User: A tryptophan in a loop near the end of the chain marks the site on this target, a bacterial DUF4258 domain-containing protein.

The target sequence is: MRFHYSKHLHEELDRRKISRKLLEQVLQGPEQKVPEVDNVTCYQSQVEIEGKPCLLRVMVNETVDPPVVVTVYRTSKISKYWRVP

The starting nanobody is: EVQLLESGGGLVQPGGSLRLSCAASGFTFSDYNMYWVRQAPGKGPEWVSTIKAGTGTTYYADSVKGRFTISRDNSKNTLYLQMNSLRAEDTAVYYCAKLKERGTIGGSVYRGQGTLVTVSS

Predicted starting complex, target first:
């Protein structure tokens, strides 16, 4: 599945120390999708960055084709965002 | 059919330990990330821990870090949760779970019937 990246996304990846490879892995195979506000869907997976477990959250606008990756961040607050069965 | 059968729950004093097991069948166990979820009486479910397929990387809720250890034995199709330094707030029904499909809205999982852990003086 092909995605368009927003203008400054690669700068955000560098600033937040998130590899493009990891971003692409989550985009192609997210563990969960969670509806968010403003027609954004969060693609999220539990990942390891620099040896530390966290949640990678990727905000995607799916209302356009190809979908647009709006932003990405990681968080240690997995319980806050992880959808429980 | 997918089956997940939890066991090992019981009554334990604060500070005690228990080891939970989850026997899995009906799917290729080694291919799936596995999860522990708990539900305290009168409360909503709470994610406890994850173990990844392949890498075996483990993840824990802050409330259990340092006290609980998730593990798996792929040769026995079994998931484990070692619970140490138990507290009254750990009292819950514990469920093992697997993801039904990747990329599903809400992250739907299949879970077993659960095993009751009671931590009481």
């Amino acid at each position: 599945m092909r995605f368009h990246y927003s203008k400054h996304l690669h700068e955000e990846l560098d600033r937040r120390k998130i590899s493009r490879k990891l971003l692409e892995q989550v985009l192609q195979g997210p563990e969960q999708k969670v509806p968010e506000v403003d027609n954004v869907t969060c693609y999220q997976s539990q990942v390891e960055i620099e040896g530390k477990p966290c949640l990678l959250r990727v905000m995607v606008n799916e209302t356009v084709d190809p979908p647009v990756v709006v932003t990405v961040y990681r968080t240690s607050k997995i319980s806050k965002y992880w959808r429980v069965p | 059919e997918v089956q997940l059968l939890e066991s090992g729950g019981g009554l334990v004093q604060p500070g005690g330990s228990l080891r939970l097991s989850c026997a899995a069948s009906g799917f290729t166990f080694s291919d799936y990330n596995m999860y522990w979820v708990r539900q305290a009486p009168g409360k909503g479910p709470e994610w406890v821990s994850t173990i990844k397929a392949g890498t075996g990387t483990t993840y824990y809720a802050d409330s259990v870090k340092g006290r609980f250890t998730i593990s798996r034995d792929n040769s026995k199709n079994t998931l484990y949760l070692q619970m140490n330094s138990l507290r009254a707030e750990d009292t819950a029904v514990y469920y093992c779970a697997k993801l039904k499909e990747r990329g599903t809205i809400g992250g739907s999982v299949y879970r077993g019937q659960g095993t009751l852990v009671t931590v009481s003086s």

How do the two meet?

Expert: All structures and outcomes here are computed predictions, with nothing measured in a lab. Numbering runs sequentially along each chain, without an antibody scheme.

That tryptophan, target Trp82, lies against binder Tyr35 and Trp47, while binder framework residues Val37 and Pro45 cover target Val84. CDR2 gathers around target Gln46, both CDR1 and CDR2 reach target Glu31, and CDR3 follows the target from Pro30 to Pro35.

User: The first step is Gly107Leu in the binder's CDR3. The glycine has no lasting contact with the target. What happens?

Expert: Predicted affinity is far lower, and the nanobody can no longer be placed reliably. Lost contacts don't explain this. The loop may need glycine's backbone freedom or lack room for a side chain.

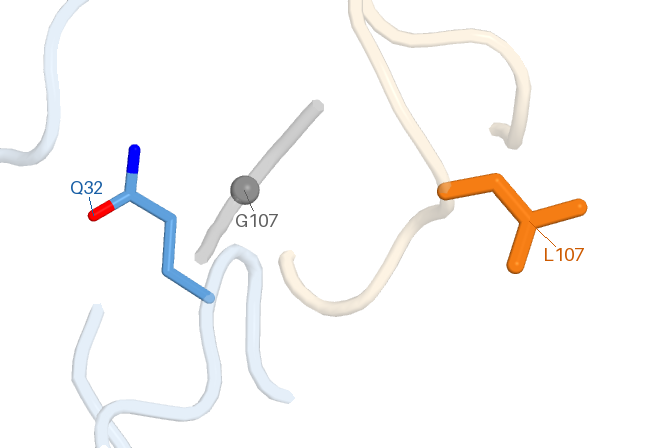
Gly107Leu is overlaid on the earlier pose near target Gln32, with the old residue gray, the new one orange and target residues blue. In every panel, a dashed line is a polar contact in that particular model; some don't hold up in repeat predictions, and the text doesn't count them.

User: What about Thr104Gly, in the same loop? The threonine only grazes target Lys33.

Expert: It comes out far behind in the prediction, with no dependable binding arrangement. Since the threonine touches so little, the likelier cost is that glycine makes the loop too flexible.

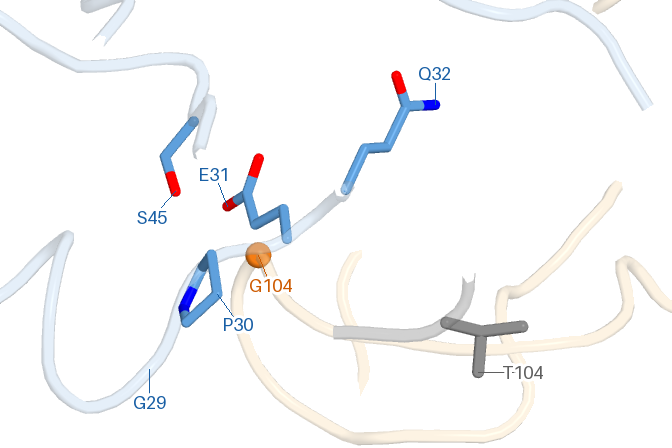
Thr104Gly is superimposed on the earlier pose beside target Gly29, Pro30, Glu31, Gln32 and Ser45.

User: Binder Lys52 in CDR2 forms a salt bridge with target Glu31, lies against target Gln46 and hydrogen-bonds to that glutamine's backbone. How does Lys52His fare?

Expert: The replacement is computed to be strongly unfavorable, and the complex becomes uncertain. Histidine is shorter and mostly uncharged, so it probably cannot serve the glutamate and the backbone together.

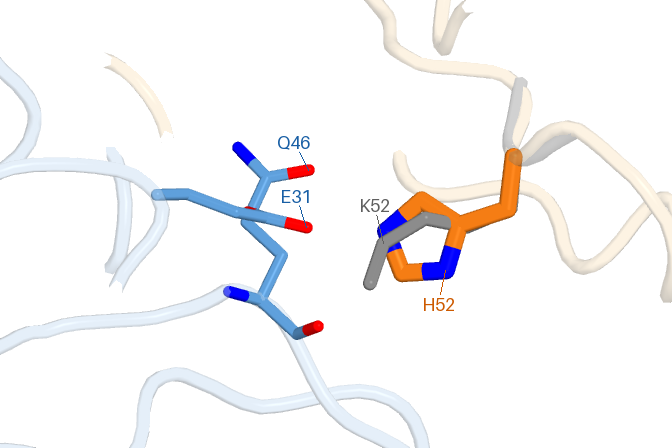
Lys52His appears on the earlier pose with target Glu31 and Gln46.

User: Gly106 in CDR3 shares a backbone hydrogen bond with target Lys33. What does Gly106Trp do?

Expert: Predicted affinity decreases sharply, and no convincing complex emerges. Two backbones this close may leave little space for an indole ring.

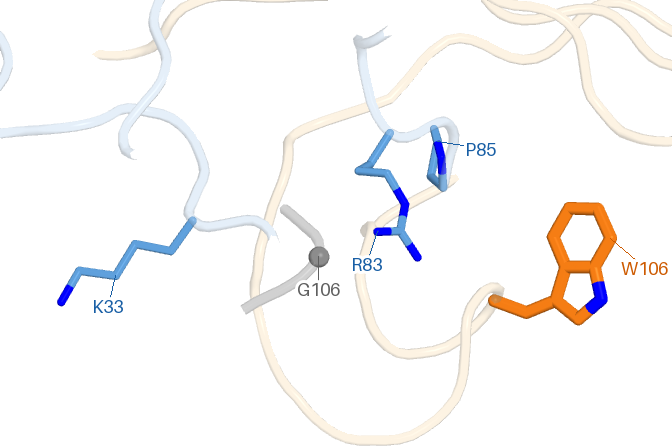
Gly106Trp is laid over the earlier pose with target Lys33, Arg83 and Pro85.

User: Binder Gly103 makes the same kind of bond, to target Pro30. And Gly103Lys?

Expert: It is predicted to be highly deleterious, leaving the nanobody's position unresolved. Glycine can adopt backbone angles that strain other residues, and this bond may depend on them.

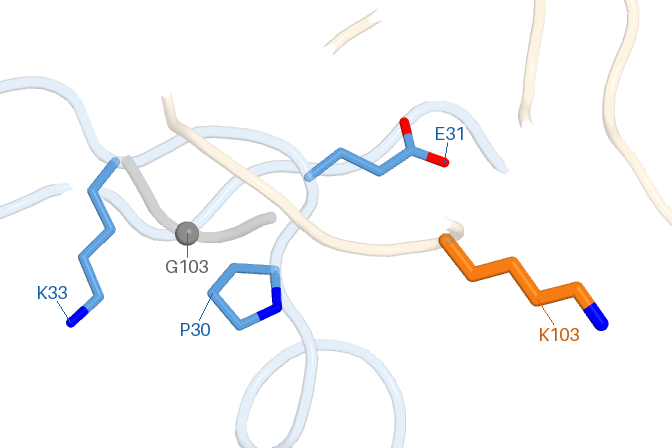
Gly103Lys is shown on the earlier pose near target Pro30, Glu31 and Lys33.

User: Tyr59 in CDR2 rests on target Gln46, Val47 and Pro53. What comes of Tyr59Met?

Expert: Predicted affinity is about the same, so the tyrosine stays. Methionine touches the same residues, which suggests that a long, nonpolar side chain can cover this patch much as a ring does.

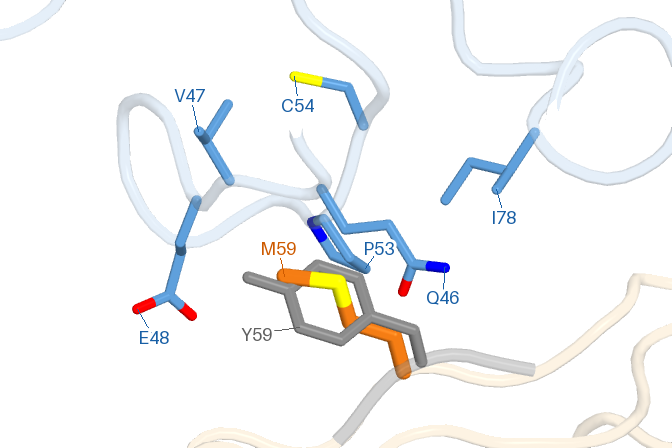
Tyr59Met is shown among target Gln46, Val47, Glu48, Pro53, Cys54 and Ile78.

User: Binder Asn33 in CDR1 hydrogen-bonds to target Glu31. How does Asn33Thr compare?

Expert: The prediction puts it far behind, without a trustworthy placement. Threonine can also donate a hydrogen bond, but its shorter, branched side chain may not reach the carboxylate.

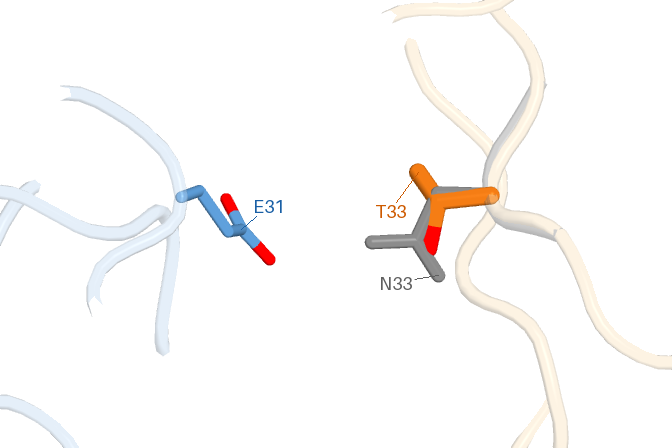
Asn33Thr is overlaid on the earlier pose next to target Glu31.

User: Arg102 in CDR3 just brushes target Pro30. What is the effect of Arg102Ser?

Expert: Predicted affinity is much lower, and the binding mode is unclear. So faint a contact hardly accounts for that. Arginine may support the loop or supply useful positive charge near target Glu31.

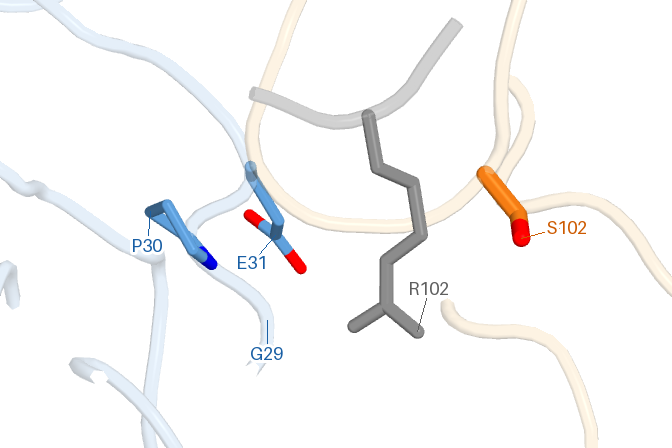
Arg102Ser is set on the earlier pose with target Gly29, Pro30 and Glu31.

User: Leu99, also in CDR3, lightly touches target Glu31. What about Leu99Lys?

Expert: That step is computed to be very unfavorable, with no settled arrangement of the chains. A nearby glutamate doesn't guarantee a salt bridge, and a charge at the base of the loop may be poorly solvated or disturb its fold.

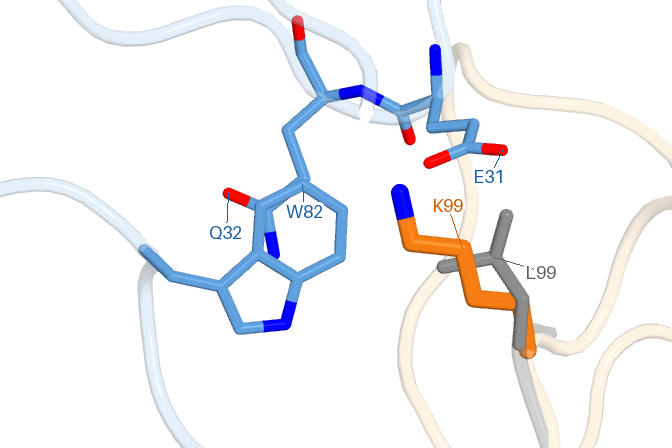
Leu99Lys is superimposed on the earlier pose beside target Glu31.

User: Back at binder Lys52, which links target Glu31 and Gln46, how does Lys52Arg do?

Expert: Predicted affinity decreases, though less than with histidine. Arginine keeps the salt bridge and the hydrogen bond to the backbone of target Gln46, but loses the close packing against that residue. Charge and reach seem to do part of the job, with lysine's slimmer shape fitting better.

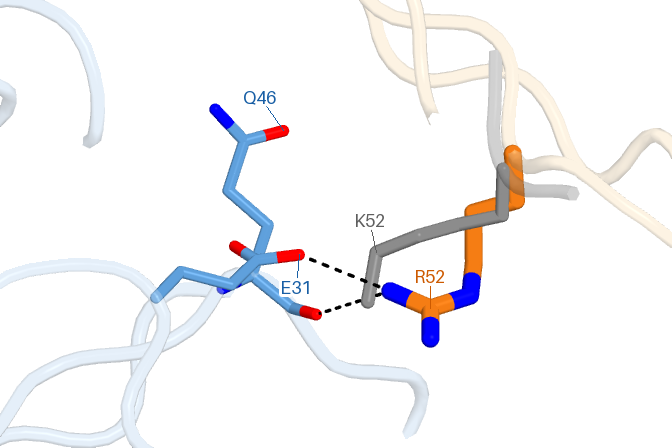
Lys52Arg is shown with target Glu31 and Gln46.

User: And Gly106Lys, at the binder glycine whose backbone pairs with target Lys33?

Expert: It is predicted to be strongly deleterious, and the nanobody finds no reliable position. Repulsion from target Lys33 or Arg83 could contribute, but uncharged tryptophan fares as poorly. Crowding or a backbone shape that needs glycine would explain both.

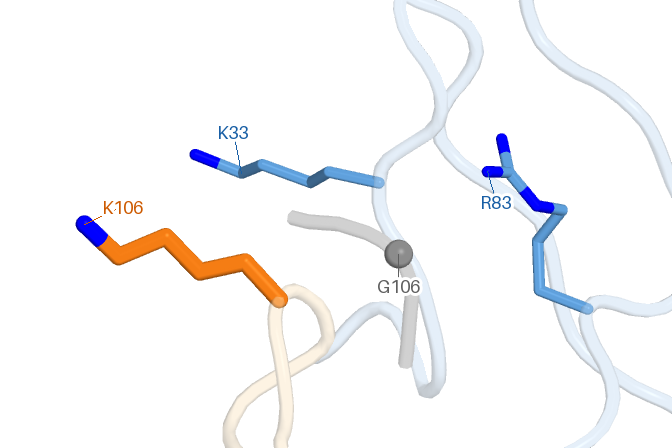
Gly106Lys is laid over the earlier pose near target Lys33 and Arg83.

User: Ile105 in CDR3 nestles against target Lys33 and Pro35. What does Ile105Leu give?

Expert: It gives a large decrease in predicted affinity and an ill-defined complex. The two side chains are equal in size but branch at different carbons. Isoleucine's branch next to the backbone may hold this stretch extended or fit the target strand more closely.

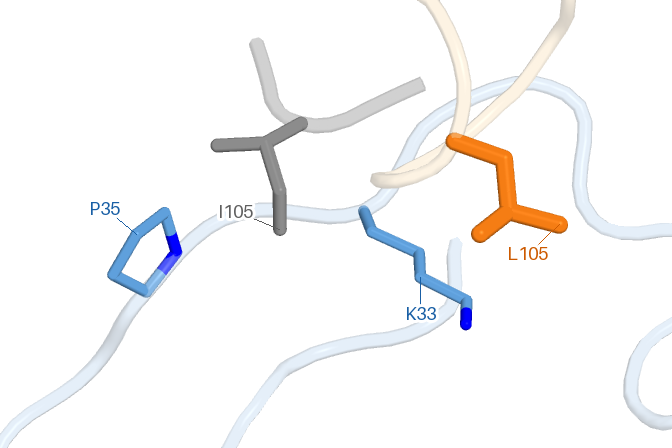
Ile105Leu appears on the earlier pose with target Lys33 and Pro35.

User: Thr57 in CDR2 makes glancing contact with target Glu48. How does Thr57Asn turn out?

Expert: Predicted affinity is higher, and this variant takes over from the starting sequence as the working design. Asparagine touches target Glu48 just as lightly, so the contacts don't explain the gain. It may suit the CDR2 turn better.

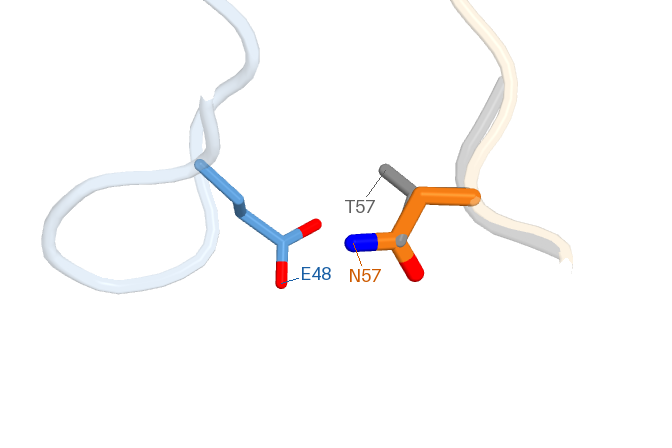
Thr57Asn is shown beside target Glu48.

User: On that background, what about Thr104Ser, where the binder threonine skims target Lys33?

Expert: It is predicted to be neutral and isn't carried forward. Serine makes faint contact with target Gln32 and Lys33. Alongside the glycine result, this suggests that a small polar side chain is enough and the methyl group is dispensable.

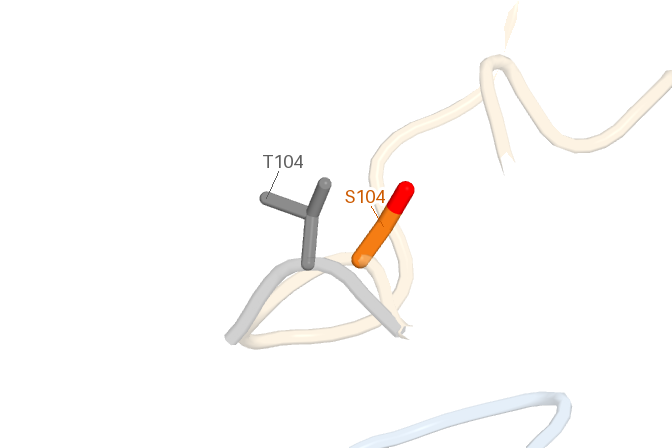
Thr104Ser is shown with no target residue close enough to draw.

User: Binder Tyr32 in CDR1 has no consistent contact with the target. What does Tyr32Asn do?

Expert: It comes out ahead in the prediction and joins Thr57Asn in the working design. The asparagine has no consistent contact either, so the effect looks indirect, perhaps through the positioning of neighboring binder Asn33.

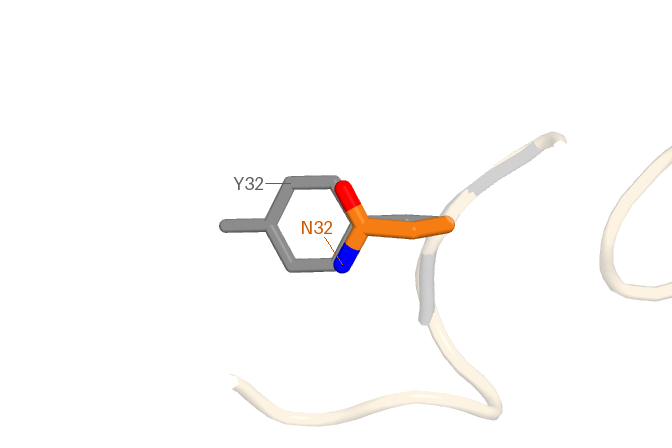
Tyr32Asn appears without target residues, as none lies near enough.

User: Binder Thr104 now grazes both Gln32 and Lys33 of the target. How does Thr104Ser fare in this setting?

Expert: Again predicted affinity is essentially unchanged, and the working design keeps threonine. Serine retains both light contacts, consistent with either hydroxyl-bearing residue serving here.

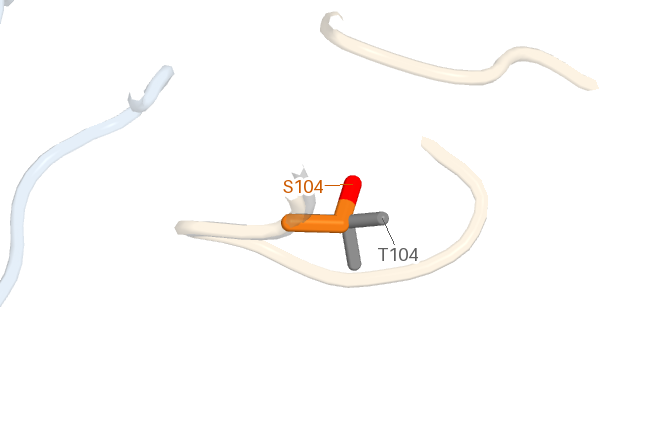
Thr104Ser is shown in this background, with no target residue within drawing range.

User: In the working design, binder Leu99 now sits against target Glu31. What happens with Leu99Pro?

Expert: The replacement is predicted to be beneficial and is kept. Proline has no sustained contact with the target, so the gain probably arises within the binder. Its ring restricts the backbone and may steady the base of CDR3 in a way that neither leucine nor lysine can.

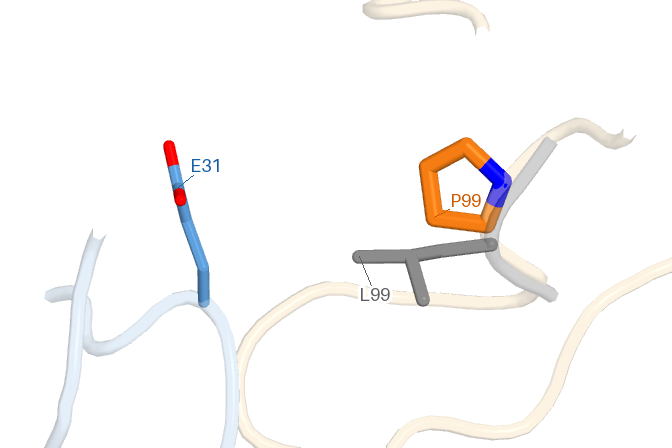
Leu99Pro is shown near target Glu31.

User: Binder Tyr59 now covers target Ile78 as well as Gln46, Val47 and Pro53. What about Tyr59Asn?

Expert: Predicted affinity is far lower, so tyrosine remains. Asparagine hydrogen-bonds to target Gln46 and still meets Pro53, but loses Val47 and Ile78. Given that methionine is tolerated, broad nonpolar coverage seems worth more here than an added hydrogen bond.

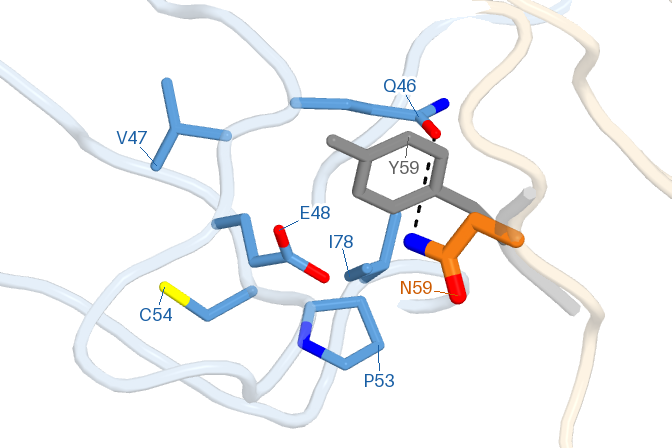
Tyr59Asn is shown among target Gln46, Val47, Glu48, Pro53, Cys54 and Ile78.

User: Val109 in CDR3 has only marginal contact with target Pro85 at this point. How does Val109Tyr compare?

Expert: The two come out about level in the prediction, and valine stays. Tyrosine hydrogen-bonds to target Gln32 and Trp82 and leans on Pro85. The cost of immobilizing a larger side chain and stripping water from its hydroxyl may offset those contacts.

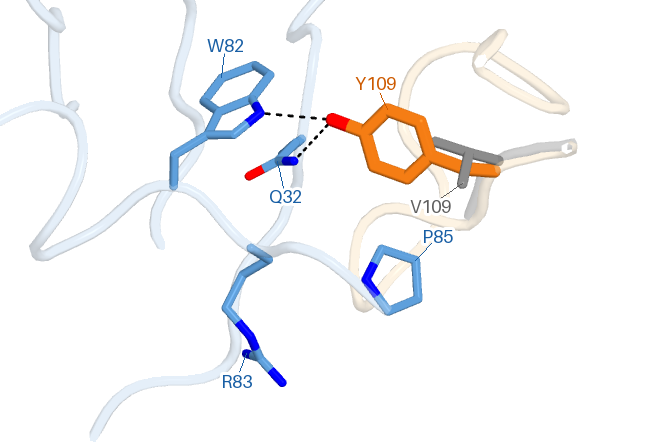
Val109Tyr is shown with target Gln32, Trp82, Arg83 and Pro85.

User: Which variant ranks highest overall?

Expert: The one carrying Tyr32Asn/Thr57Asn/Leu99Pro. Its predicted affinity is far higher than the starting nanobody's and its interface is modelled with confidence, although none of these replacements adds a firm contact with the target.

Its sequence is: EVQLLESGGGLVQPGGSLRLSCAASGFTFSDNNMYWVRQAPGKGPEWVSTIKAGTGNTYYADSVKGRFTISRDNSKNTLYLQMNSLRAEDTAVYYCAKPKERGTIGGSVYRGQGTLVTVSS

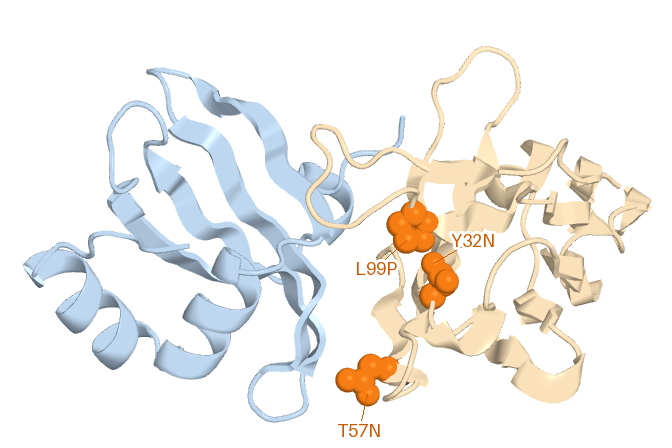
The whole complex shows the target in pale blue and the binder in pale orange, with the Tyr32Asn/Thr57Asn/Leu99Pro side chains as orange spheres.

User: So what does this target want from a binder?

Expert: The predictions favor precisely placed partners for target Glu31: asparagine at binder position 33 and lysine at 52, which also joins binder Thr50 in holding target Gln46. Binder position 59 needs a large, mostly nonpolar side chain, tyrosine or methionine, over target Val47 and Pro53. Binder Tyr35, Val37, Pro45 and Trp47 supply aromatic and nonpolar packing around target Ile78, Trp82 and Val84, though no step tests them.

In CDR3, the predictions favor glycines at 103 and 106 for backbone bonds to target Pro30 and Lys33, and isoleucine at 105 against target Pro35. They also favor keeping binder Arg102 and Gly107, with threonine or serine at 104. Away from the main contacts, they prefer asparagine at binder positions 32 and 57 and proline at 99, possibly for loop shape.

The binder changes to avoid, on these predictions, are bulky residues in place of the CDR3 glycines, glycine at 104, lysine at 99 and a short polar side chain at 59. Even the conservative-looking Asn33Thr, Lys52Arg and Ile105Leu lower predicted affinity, suggesting that this site depends on side-chain length and shape as well as chemical class.